# Fitting a helical minibinder to a porin's strands

A binder for this site on a Flavobacteriaceae porin family protein faces a mixed surface: β-strands lined with hydrophobic side chains, bordered by lysines and a glutamate. How can two helices cover the oily part while accommodating the charges?

Target sequence: MKTIKIFFITTILFTLSAHSQITKGNWMVGGNGSFSNKEFYNNSFKNDKLKTSELSINANVGYFIIDKLQAGVRVGYNDSKIKNGISDDGDRYWVKYGAYTRYYFLKPEKLVNIYLDGEYFFGNNAFSSGQYKERQDGYSVSLGPTIFFNSSVAMELGINYSSAKFRVLNDATQNNLQFTIGFQIFLEKE

Starting 64-residue binder: SEIRRRTIEALITVVEAIFIIQAGKKKLQEKGGDDEEAKKTIKDGLALYLDGLLELVKIDEEEN

All structures and binding effects here are model predictions, and experiments might disagree. Each trial alters the best design so far, called the parent.

## Trial 1

Binder D60 forms salt bridges with target K107 and K110, and binder E63 also pairs with K110. What does D60Y+E63D do?

Result: A large predicted loss, with no reliable binding pose. Removing one carboxylate and shortening the other's reach probably weakens attraction to the lysine loop.

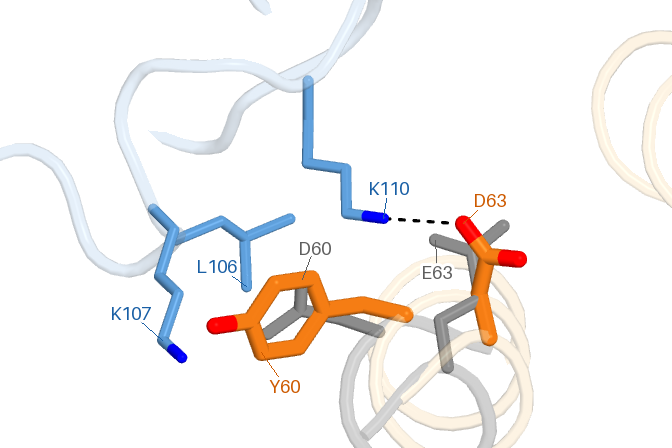
D60Y+E63D beside target L106, K107 and K110, with old side chains gray, new ones orange and target residues blue. The close-ups each come from a single predicted structure, whose polar contacts are dashed; the text counts only contacts that most of the models share.

## Trial 2

In the binder's first helix, I21 grazes target I159 and L177, while E30 brushes target E39. How does I21M+E30G fare?

Result: It is predicted to boost binding greatly and becomes the parent. Binder M21 and Q22 now meet target F179, and binder I18 reaches target L157, though D60 loses its bridge to target K110. Flexible methionine may let the helix settle better, but glycine could contribute too.

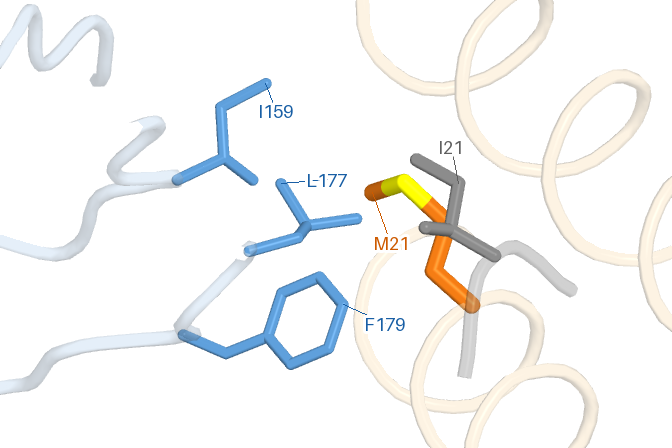
I21M with target I159, L177 and F179.

## Trial 3

Binder Q22 rests on target F179, and K26 skims target N37 and K38. Binder K25 and Y49 hydrogen-bond to the target backbone at L177 and L143, respectively. What follows from Q22L+K25E+K26R+Y49H?

Result: The set is predicted to impair binding severely, and the binder cannot be placed with confidence. Glutamate cannot replace lysine as a donor, and histidine is shorter than tyrosine, so both backbone bonds may fail.

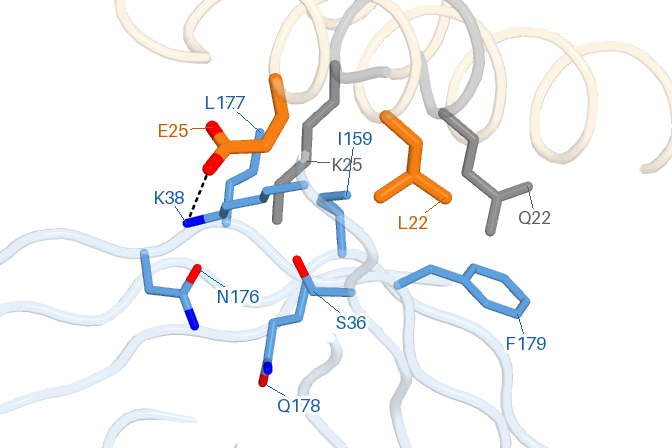
K25E and Q22L near target K38, L177 and F179.

## Trial 4

Binder K25 bonds to target L177, and L53 sits against target I114, L143 and P145. Binder K31 has no steady partner, and N64 grazes target K107. What about K25Q+K31I+L53V+N64S?

Result: The predicted loss is large, leaving no dependable complex. Valine may underfill the hydrophobic patch, or glutamine may miss the backbone bond.

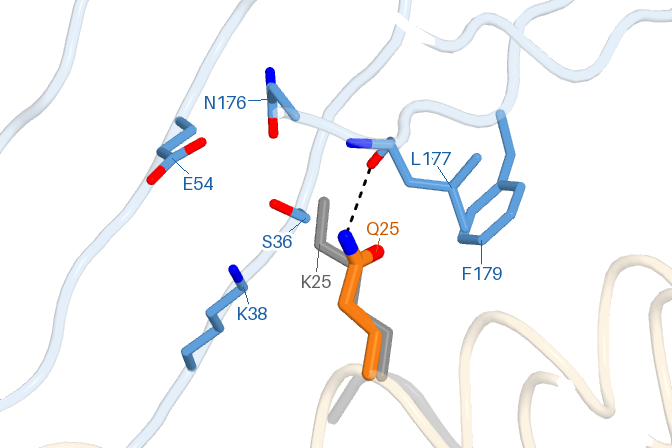
K25Q among target N176, L177 and F179.

## Trial 5

In the binder's second helix, I42 only brushes target L177, while L53 covers target I114, L143 and P145. How does the site take I42W+L53W?

Result: These changes are predicted to diminish binding sharply. No convincing pose emerges, perhaps because the bulky indoles hold the helix off the strands.

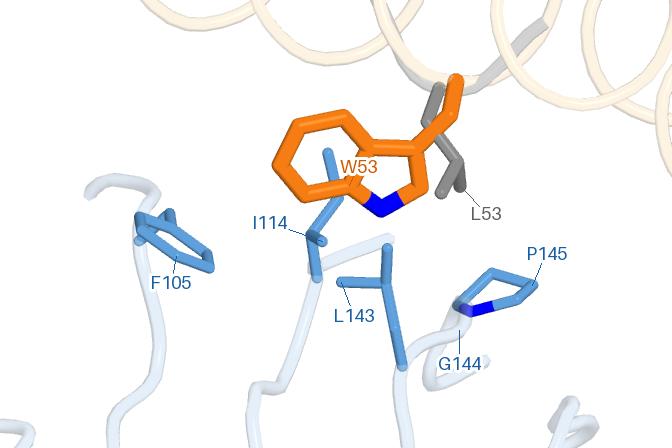
L53W laid onto the parent's pose, by target I114, L143 and P145.

## Trial 6

Binder R4 lies against target F14, and binder Q29 against target F40. What happens with R4M+Q29D?

Result: A predicted gain, and both changes carry forward. M4 has no lasting contact, whereas D29 forms a salt bridge with target K38. Binder K25 trades its backbone bond for packing against target L177 and F179, close to K38's like charge. The new bridge plausibly helps, though it is not tested alone.

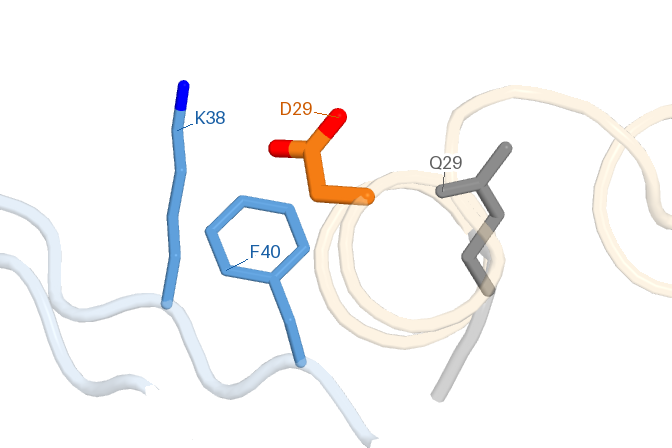
Q29D with target K38 and F40, the old binder laid onto the new pose.

## Trial 7

Binder I18 touches target L157 and F179, Y49 target L143 and I159, L56 target V112 and I114, and E63 target K110. Where does I18V+Y49E+L56F+E63D lead?

Result: To a large predicted loss and an unresolved pose. Putting glutamate's charge on a hydrophobic strand seems costly, although the other changes also reshape contacts.

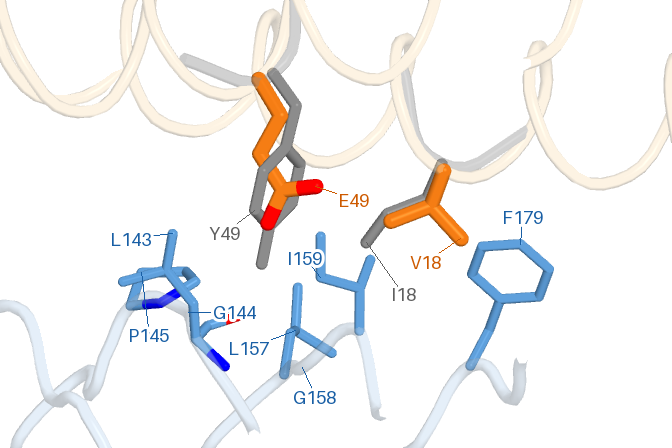
Y49E and I18V laid onto the parent's pose, near target L143, L157, I159 and F179.

## Trial 8

Binder G30 skims target E39 and F40. Binder Y49 covers target L143 and I159 while bonding to L143's backbone. What does G30A+Y49I do?

Result: It is predicted to impair binding heavily. A30 gains a backbone hydrogen bond with target E39, but I49 keeps only target I159. Binder D29 loses its salt bridge, and L53 leaves target P145. Isoleucine lacks tyrosine's reach and hydroxyl, suggesting that hydrophobicity alone is insufficient here.

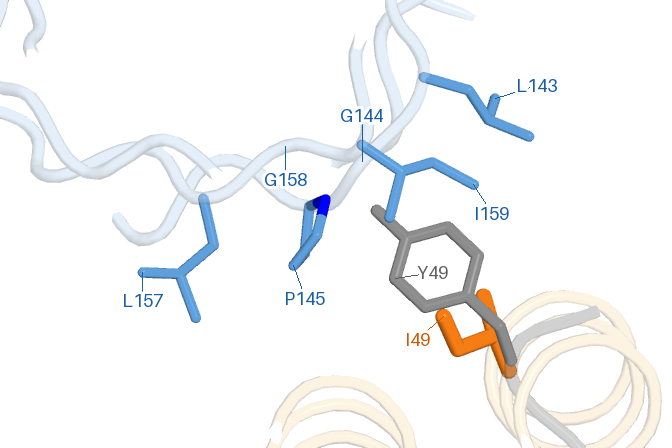
Y49I facing target L143, P145 and I159.

## Trial 9

Binder L11 nestles among target V112, P145 and I147, and K25 lies on target L177 and F179. In the binder's tail, E63 pairs with target K110 and N64 grazes target K107. What of L11R+K25R+E63M+N64E?

Result: A large predicted loss, without a credible pose. Burying arginine at position 11 is a likely cause, and methionine cannot keep the tail's salt bridge.

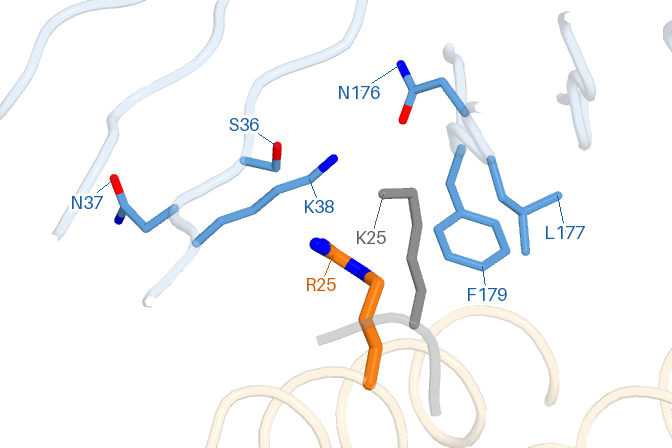
K25R near target K38, L177 and F179.

## Trial 10

Binder V15 brushes target L157, F19 has no steady partner, Q22 meets target F179, and G30 skims target E39 and F40. How does V15W+F19K+Q22M+G30E compare?

Result: It is predicted to improve binding and becomes the parent. The restored E30 rests against target E39 and hydrogen-bonds to its backbone, while binder K25 no longer crowds target K38. M22 stays on target F179, and W15 and K19 add no contacts. The new bond and eased repulsion may explain the gain, but no change is isolated.

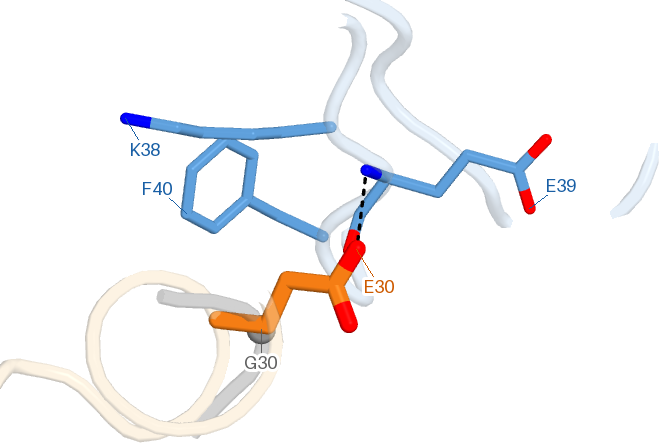
G30E alongside target K38, E39 and F40.

## Trial 11

Binder E16 and G52 lack steady contacts, M22 touches target F179, and E63 engages target K107 and K110. What comes of E16I+M22Q+G52A+E63D?

Result: Predicted binding is essentially unchanged, so the parent stays. Q22 and D63 keep the same partners, and I16 and A52 find none. This suggests that E63D was not the main problem in trials 1 and 7.

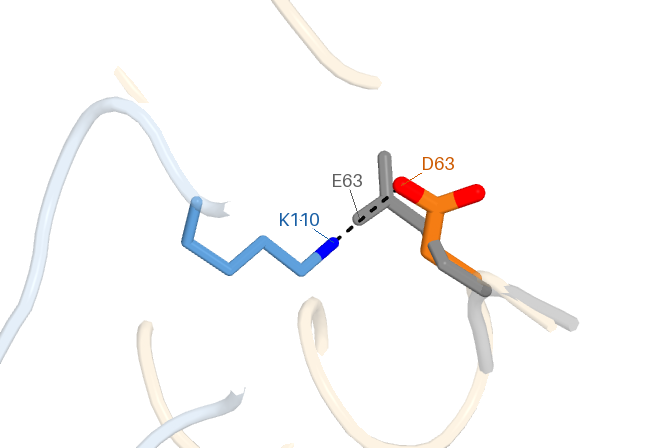
E63D next to target K110.

## Trial 12

Binder K25 now hydrogen-bonds to target N176 and lies along target L177 and F179. Binder L56 covers target V112 and I114. What does K25F+L56V bring?

Result: The pair is predicted to diminish binding greatly, with no trustworthy pose. Phenylalanine cannot make lysine's hydrogen bond, and valine may fall short of leucine's partners.

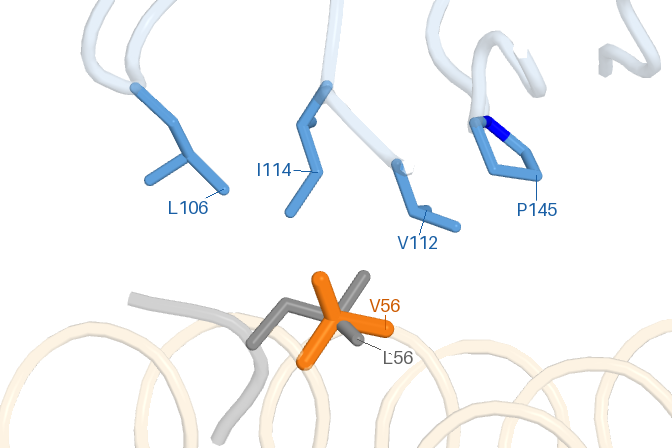
L56V with target V112 and I114.

## Trial 13

Binder M21 contacts target I159 and F179, and E30 bonds to the backbone of target E39. How does M21W+E30L fare?

Result: The predicted loss is large. W21 adds target L177 and Q178 to its contacts, but L30 loses the backbone bond, and binder K25 leaves target F179 and again lies near target K38. Extra packing apparently fails to repay those costs.

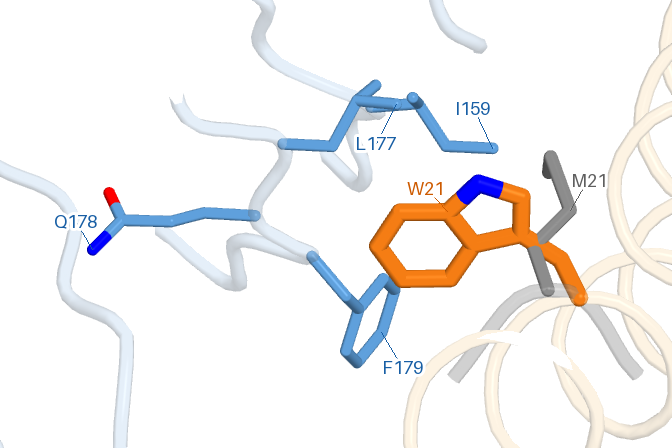
M21W among target I159, L177, Q178 and F179.

## Trial 14

Binder V14 sits on target P145, while E30 holds target E39. What happens with V14H+E30D?

Result: The changes are predicted to impair binding severely, leaving placement uncertain. Histidine may be too large and polar beside the proline, and aspartate too short for the backbone bond.

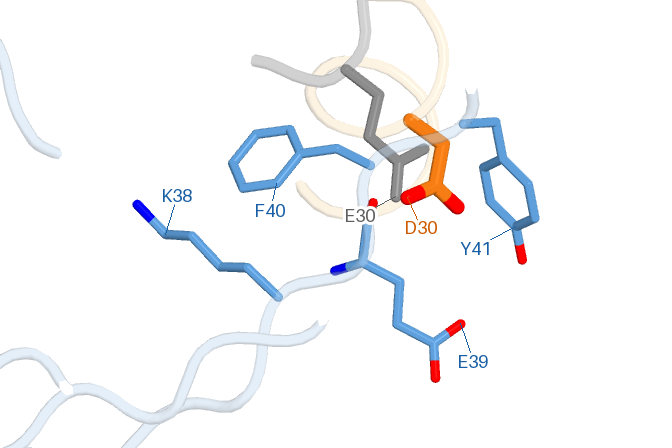
E30D near target K38, E39 and F40.

## Trial 15

Binder K25 bonds to target N176. Binder D60 leans on target L106, K107 and K110, its backbone bonding to K107. What follows from K25H+D60E?

Result: A large predicted loss. H25 bonds instead to the backbone of target L177, E60 bonds to that of target K107, and binder E63 loses its backbone bond to K107. Packing persists, so the contacts do not readily explain so large an effect.

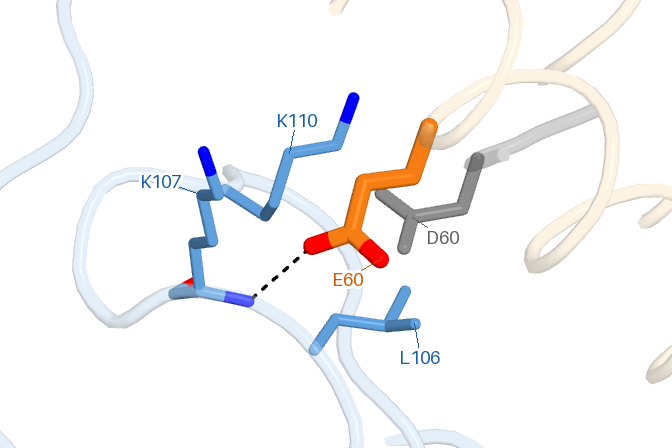
D60E beside target L106, K107 and K110.

## Trial 16

Binder Y49 spans target L143 and I159, while N64 hardly reaches target K107. Where does Y49Q+N64H lead?

Result: It is predicted to diminish binding sharply, and no settled pose appears. Glutamine can donate a hydrogen bond but probably cannot replace the ring's packing.

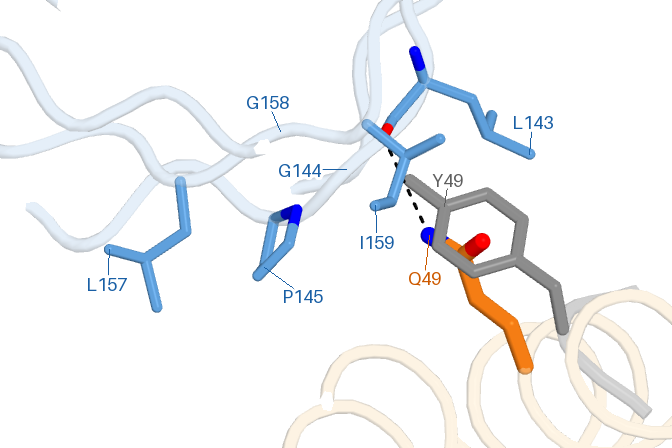
Y49Q facing target L143, G144 and I159.

## Trial 17

Binder K26 lightly touches target N37 to E39, L46 grazes target I159, and I59 brushes target K110. Binder D60 lies against the target's lysine loop. What about K26L+L46V+I59D+D60Y?

Result: A large predicted loss, with no reliable complex. D60Y also appears in trial 1, making it a suspect, though it never comes alone.

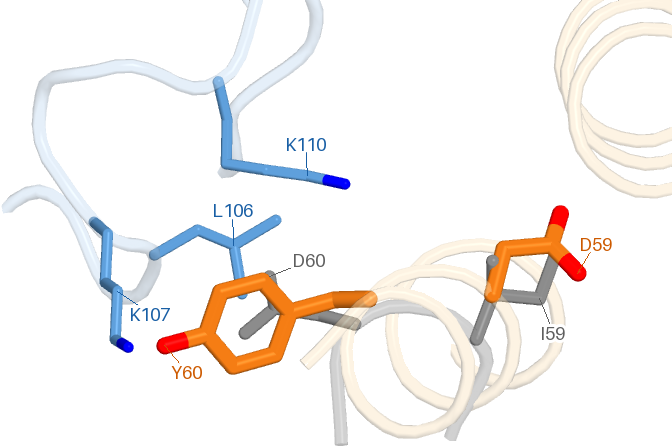
D60Y and I59D near target L106, K107 and K110.

## What this target wants

The best design comes from trial 10 and shows a large predicted gain over the start. Its net changes are R4M+V15W+F19K+I21M+Q22M+Q29D.

Final sequence: SEIMRRTIEALITVWEAIKIMMAGKKKLDEKGGDDEEAKKTIKDGLALYLDGLLELVKIDEEEN

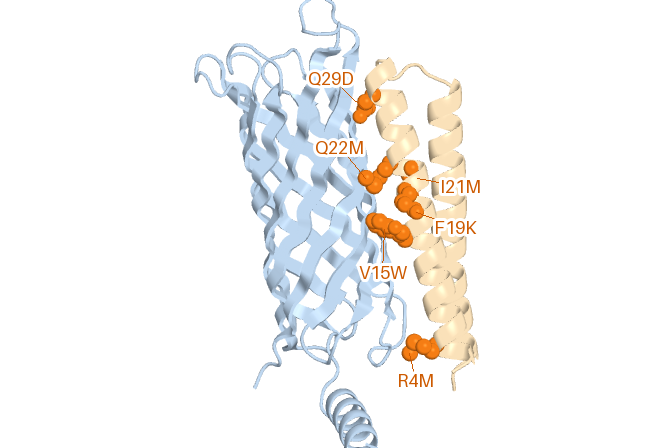
The final complex, target pale blue and binder pale orange, with side chains that differ from the start as orange spheres.

The predictions favor a hydrophobic center of moderately sized side chains. Binder L11, V14, L53 and L56 cover the patch around target V112, I114 and P145, while binder I18, M21 and M22 gather at target F179, with glutamine also tolerated at 22. Binder Y49 supplies both a ring and a hydrogen bond to the target backbone, and binder K25 combines a long nonpolar stem with a polar tip. Every variant replacing either shows a large predicted loss.

At the edges, the predictions favor acids: binder D29 for target K38, E30 for the backbone of target E39, and D60 plus either acid at 63 for target K107 and K110. They disfavor new charges in the center, tryptophan at binder position 21 or 53, valine at 53 or 56, and trading polar bonds for bulk. Because every trial combines changes, these preferences remain inferences.